Side-chain choices in a minibinder for ribosomal protein uL24

An arginine on a target loop, just after a proline and a threonine, marks this site on uL24, a protein of the large ribosomal subunit. The binder is a helical protein of 63 residues.

Target sequence: MGKTRIKKGDLVQVITRVRGRRNADGTKTSDLGKQGKVLEVIAETDRVLVEGVNRIKRHTKARPGVEGGIVEREAPIHISNVQLVDPETKKPTRVGIRTEQVERDGRTKTNRIRVAKRSGKDI

Starting binder: MDENRPYTREELEELFSDYVLAMDDGEPEKAEAIIEEAELRTPSAREFYRDRRRDIRERVRRQ

All structures and binding outcomes here are computed, not measured. Each trial mutates the incumbent, the best-ranked binder so far.

Problem 1. Rate V20I for its predicted effect on binding.

Solution. Very harmful, most likely. Binder Val20, in helix 1, rests against target Ile15, and the variant cannot be placed reliably. The spot may lack room for an extra carbon.

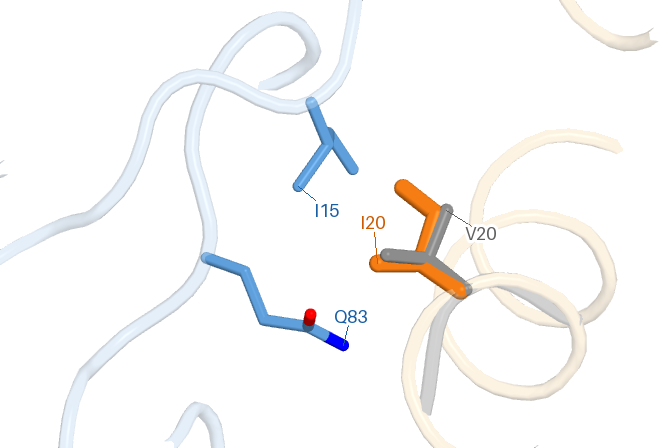
V20I overlaid on the incumbent's pose, with the old side chain gray, the new one orange, and target Ile15 and Gln83 blue. Here and below, any dashes link polar atoms that lie close in one sampled model; the text goes by what most predictions agree on, which may be fewer bonds.

Problem 2. True or false: D18Y is predicted to bind less tightly than the incumbent.

Solution. True, it is expected to bind less tightly. Binder Asp18, in helix 1, forms a salt bridge with target Arg94. Tyrosine lacks the charge for that pairing, and no dependable complex emerges.

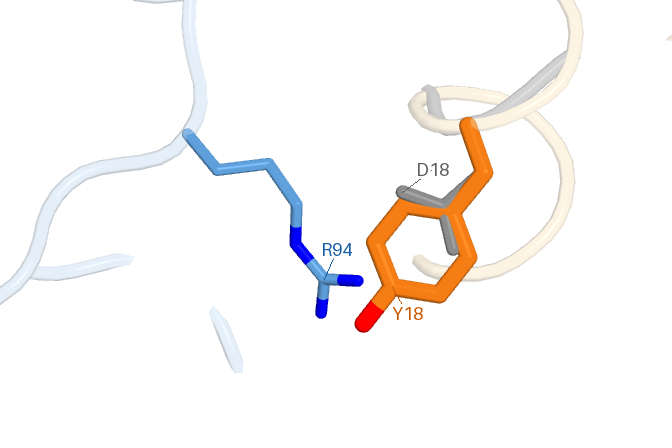
D18Y overlaid on the incumbent's pose, beside target Arg94.

Problem 3. Where does I56Y stand against the incumbent in predicted binding?

Solution. Far behind. Binder Ile56, in helix 3, only grazes target Ile15 and Leu32. Tyrosine leaves the docking uncertain, perhaps because its ring crowds this nonpolar patch.

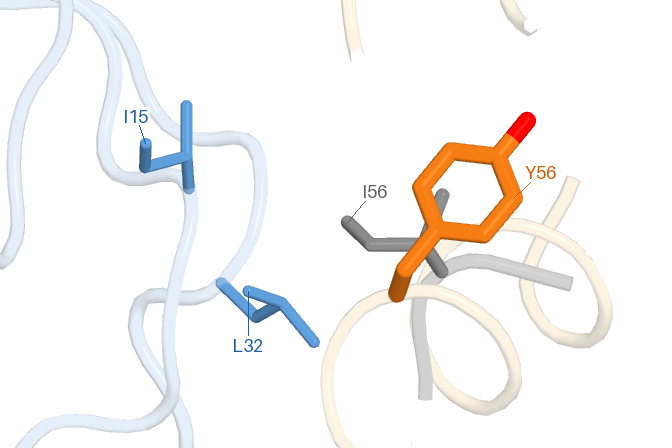
I56Y with target Ile15 and Leu32.

Problem 4. Is L21I predicted to bind less well than the incumbent?

Solution. No, better, and it becomes the incumbent. In helix 1, binder Leu21 lies against target Gln83, Pro92 and Thr93; isoleucine keeps the last two and trades Gln83 for Arg94. Binder Ser17 now hydrogen-bonds to target Gln83 through its side chain instead of its backbone. Branching nearer the backbone may fit this loop better.

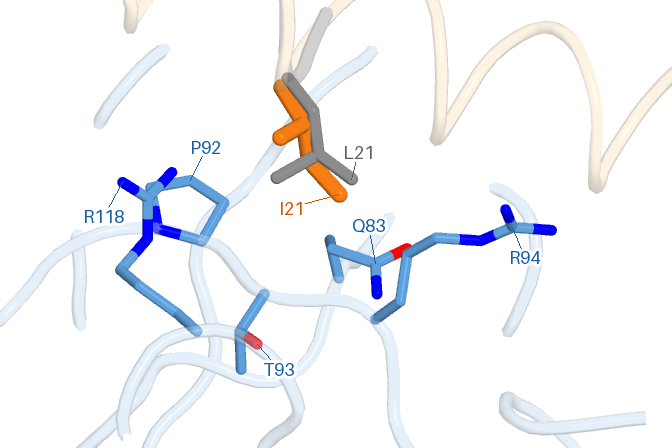
L21I with target Gln83, Pro92, Thr93 and Arg94.

Problem 5. Rate D18H for its predicted effect on binding.

Solution. Very harmful, most likely. Binder Asp18 both touches target Arg94 and pairs with its charge. Histidine, usually neutral, yields no reliable complex, again suggesting that the negative charge matters.

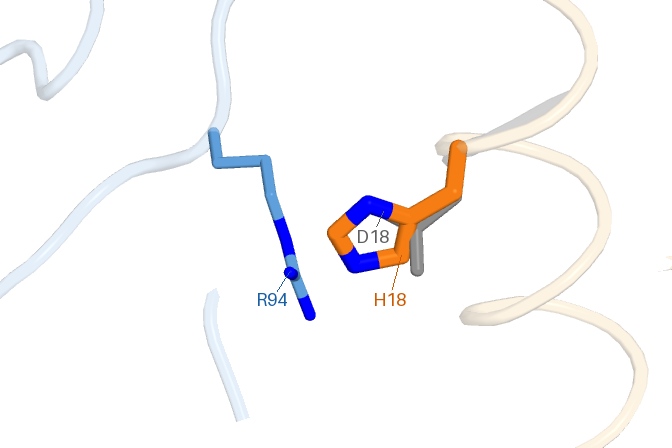
D18H overlaid on the incumbent's pose, beside target Arg94.

Problem 6. True or false: F16T with S17D weakens predicted binding relative to the incumbent.

Solution. True, greatly. In helix 1, binder Phe16 covers target Ile15 and Thr16, while binder Ser17 hydrogen-bonds to target Gln83. The variant has no clear placement; the lost ring, the added charge or both could be responsible.

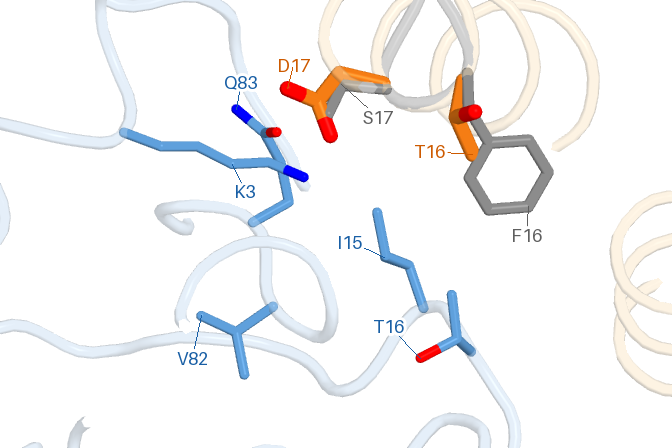
F16T and S17D overlaid on the incumbent's pose, near target Ile15, Thr16 and Gln83.

Problem 7. Where does R9M stand against the incumbent in predicted binding?

Solution. Far behind, with no trustworthy docking. Binder Arg9, in helix 1, has no consistent target partner, so the contacts do not explain the loss.

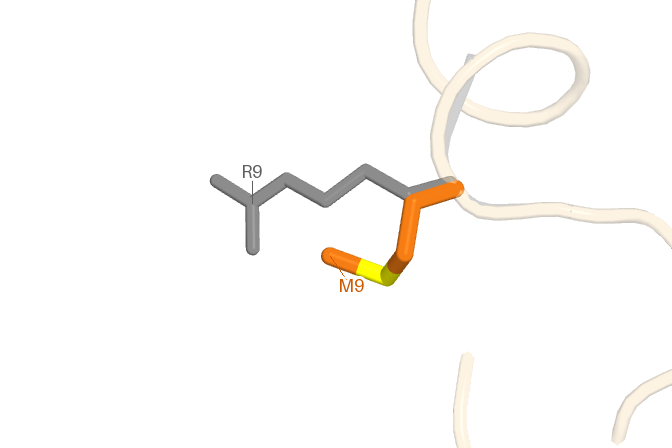
R9M overlaid on the incumbent's pose, with no target residue close enough to draw.

Problem 8. Is E14D predicted to bind less well than the incumbent?

Solution. No, about as well, and the incumbent stays. Either acid at this helix 1 position just brushes target Met1, Gly2 and Lys3, so shortening it probably costs little.

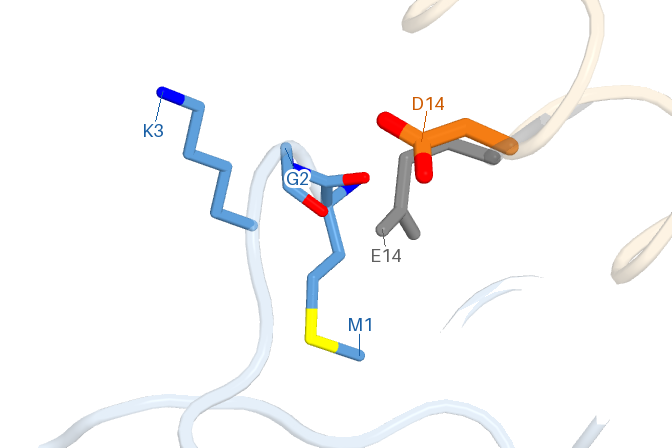
E14D with target Met1, Gly2 and Lys3.

Problem 9. Rate D25Y for its predicted effect on binding.

Solution. Very harmful, most likely. Binder Asp25, in helix 1, makes a salt bridge with target Arg118. A bulky neutral ring cannot replace that attraction, which may be why no convincing complex forms.

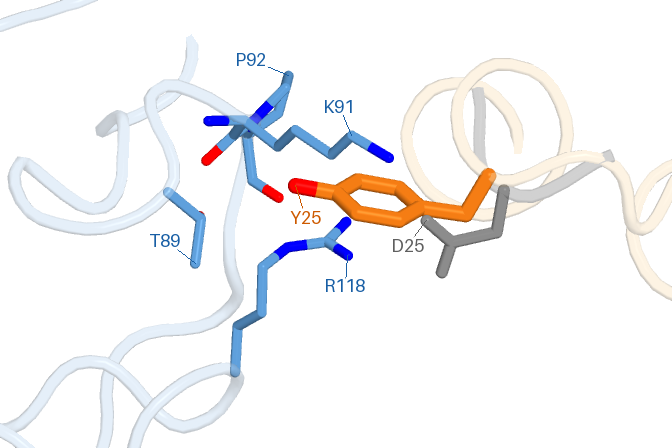
D25Y overlaid on the incumbent's pose, near target Lys91, Pro92 and Arg118.

Problem 10. True or false: E14F is predicted to bind less tightly than the incumbent.

Solution. True, far less tightly. Binder Glu14 only skims the target's first three residues, yet phenylalanine leaves the placement unresolved. Since aspartate is tolerated, an acid may suit the surroundings of target Lys3 better than a large nonpolar ring.

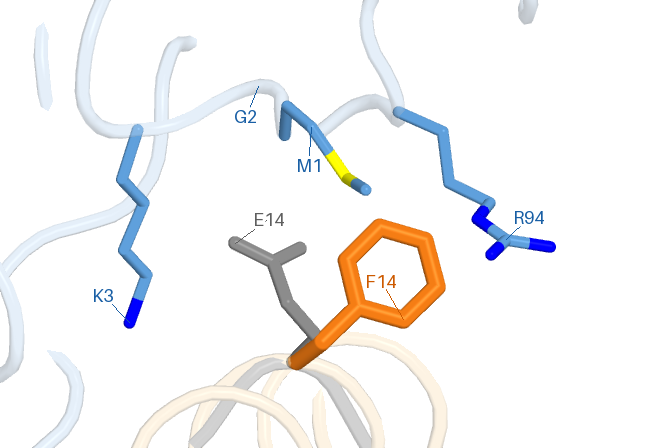
E14F overlaid on the incumbent's pose, near target Met1, Gly2, Lys3 and Arg94.

Problem 11. Where does R59S stand against the incumbent in predicted binding?

Solution. Far behind. Binder Arg59, in helix 3, lies across target Leu32 and Gly33. Serine gives no dependable docking and is probably too short to cover them.

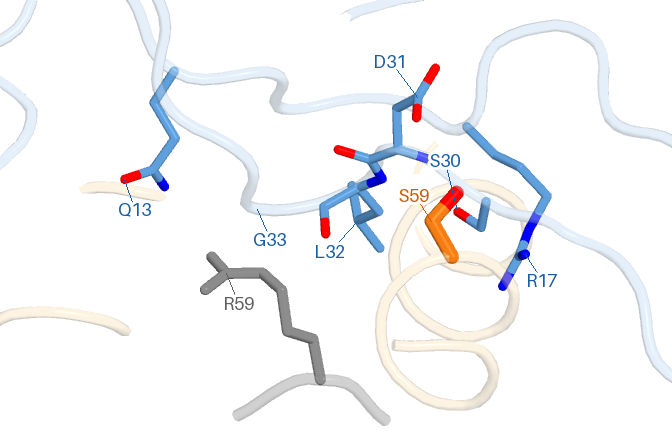
R59S overlaid on the incumbent's pose, near target Leu32 and Gly33.

Problem 12. Is V20M predicted to bind less well than the incumbent?

Solution. Yes, much less well. Binder Val20 sits against target Ile15, and methionine, like isoleucine, produces no reliable complex. Both are larger than valine, which suggests a tight size limit.

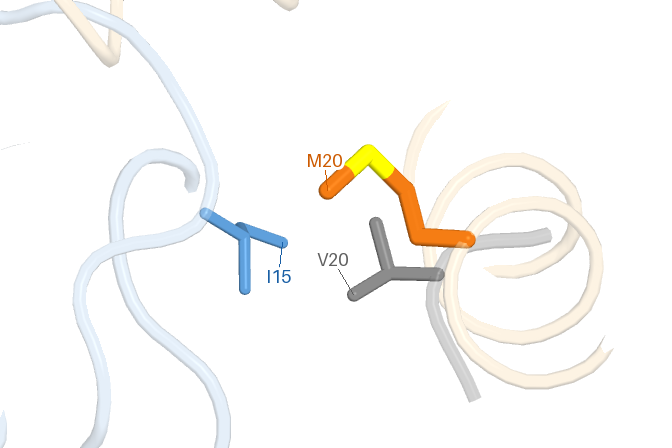
V20M overlaid on the incumbent's pose, beside target Ile15.

Problem 13. Rate R59Y for its predicted effect on binding.

Solution. Beneficial, most likely, and it is carried forward. Tyrosine covers target Leu32 and Gly33 as arginine does. Given the serine result, this position seems to need a broad surface more than a charge. Elsewhere, binder Glu10 gains contact with target Met1, and binder Asp24 loses its hydrogen bond to target Gln13.

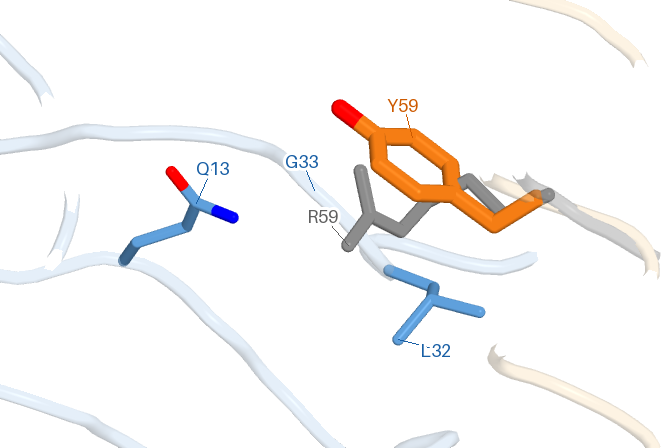
R59Y with target Gln13, Leu32 and Gly33.

Problem 14. True or false: D24V with I34A weakens predicted binding relative to the incumbent.

Solution. False; predicted binding is tighter, and both mutations are kept. Binder position 24, in helix 1, exchanges a salt bridge with target Lys91 for nonpolar contact with target Pro92. Binder position 34, in helix 2, has no lasting target contact before or after. Binder Ile56 also settles against target Ile15, while binder Arg52 leaves target Thr16. Valine plausibly suits the proline ring, but neither mutation can be credited alone.

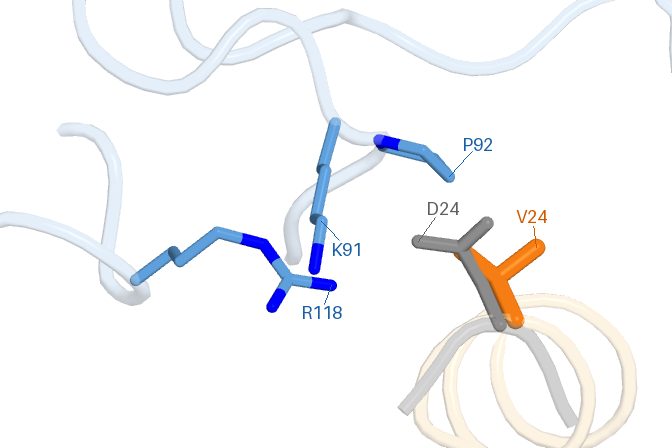
D24V with target Lys91, Pro92 and Arg118.

Problem 15. Where does D18Q with I21V stand against the incumbent in predicted binding?

Solution. Behind. Binder Gln18 touches target Arg94 without the salt bridge, and binder Val21 keeps target Pro92 and Thr93 but no longer reaches Arg94. Either loss at that arginine could account for the decline.

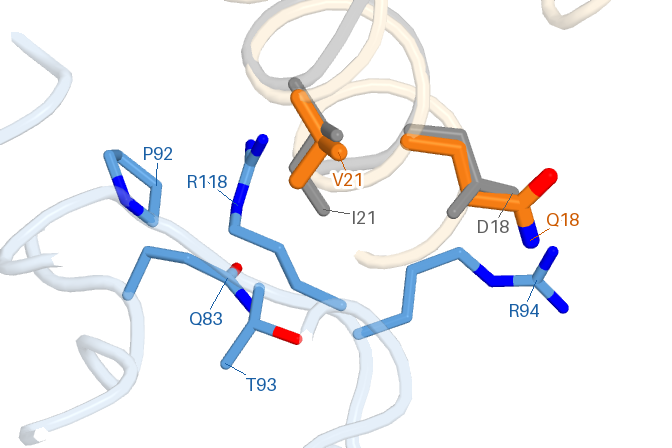
D18Q and I21V with target Pro92, Thr93 and Arg94.

Problem 16. Is I21F predicted to bind less well than the incumbent?

Solution. Yes, far less well. Binder Ile21 nestles against target Pro92, Thr93 and Arg94. Phenylalanine finds no secure placement, probably because its ring is too large for this spot.

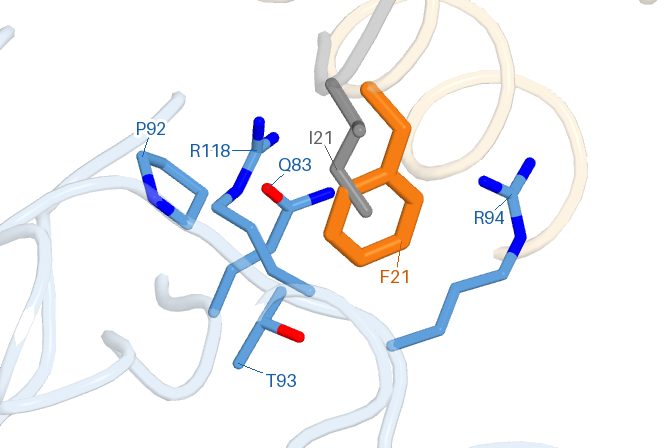
I21F with target Gln83, Pro92, Thr93 and Arg94.

Problem 17. Rate E10N with E13L for their predicted effect on binding.

Solution. Harmful, most likely. In helix 1, binder Glu10 hydrogen-bonds to the backbone of target Met1, a residue that asparagine scarcely reaches. Binder Leu13 keeps the glutamate's contact with target Ser80. The lost bond or the removal of two negative charges may matter, but the mutations are not tested apart.

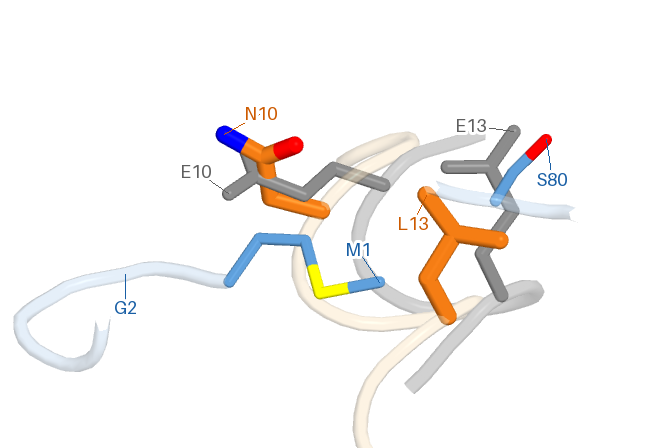
E10N and E13L with target Met1, Gly2 and Ser80.

Problem 18. True or false: E14D with T42S weakens predicted binding relative to the incumbent.

Solution. False; predicted binding is roughly equal, and neither is kept. Binder position 14 gives up only a faint touch on target Met1 and Gly2. Binder position 42, in a loop, has no regular target contact with either side chain.

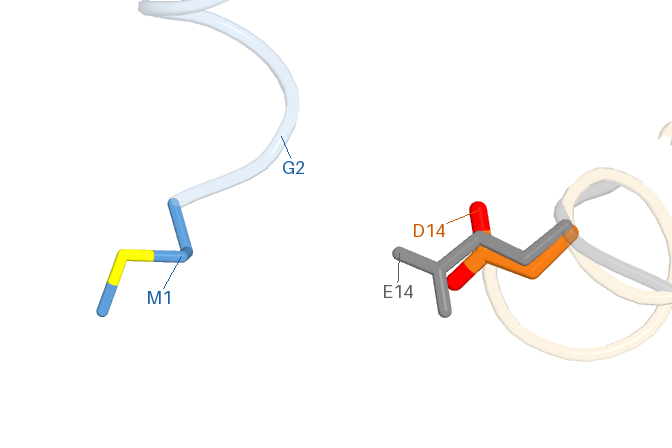
E14D with target Met1 and Gly2.

Problem 19. Where does V24L stand against the incumbent in predicted binding?

Solution. About level, so valine stays. Both side chains meet target Pro92, suggesting some freedom in size. Binder Ile21 gains contact with target Gln83, while binder Ile56 loses its packing against target Ile15.

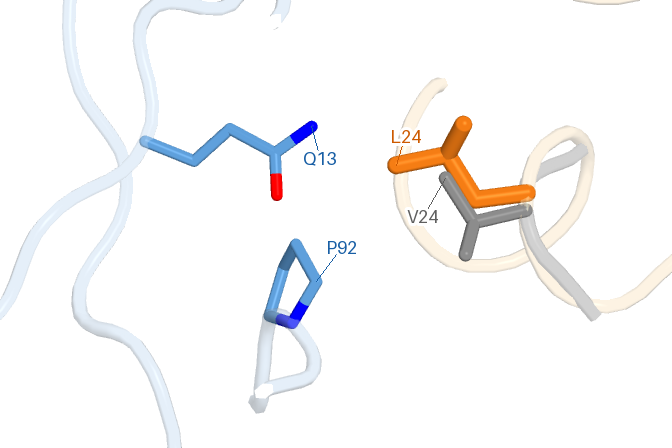
V24L with target Gln13 and Pro92.

The best design overall carries L21I, D24V, I34A and R59Y. It ranks far above the start in predicted binding, and its interface is modelled with confidence.

Final binder: MDENRPYTREELEELFSDYVIAMVDGEPEKAEAAIEEAELRTPSAREFYRDRRRDIREYVRRQ

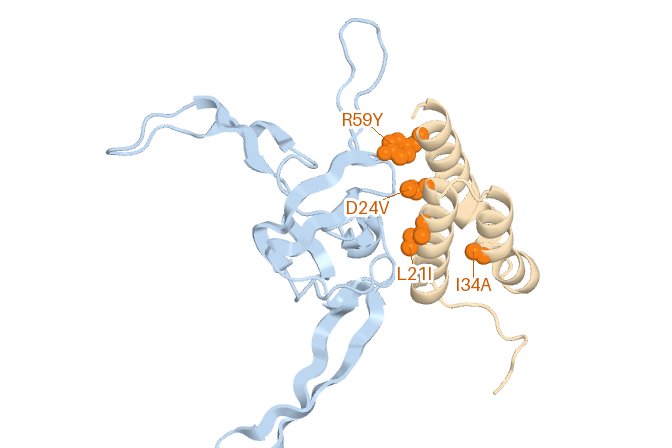
The final complex, with the target pale blue, the binder pale orange, and side chains that differ from the start as orange spheres.

The predictions favor a binder whose first helix combines acids with closely fitted nonpolar groups. Binder Asp18 and Asp25 pair with target Arg94 and Arg118. Between them, the binder does best with a small valine at 20 against target Ile15, isoleucine at 21 along target Pro92 to Arg94, and valine or leucine at 24 (tested only alongside Ala34). Binder Glu10, Glu13, Phe16 and Ser17 look worth keeping, though the evidence comes from paired mutations. On helix 3, the predictions favor Ile56 against target Ile15 and a broad tyrosine at 59 over target Leu32 and Gly33.

In the binder, they disfavor removing the charge at 18, enlarging 20, cutting 59 down to serine, and placing aromatic rings at 14, 21, 25 or 56. They also disfavor methionine in place of binder Arg9, so a position with no consistent target contact is not necessarily free to change.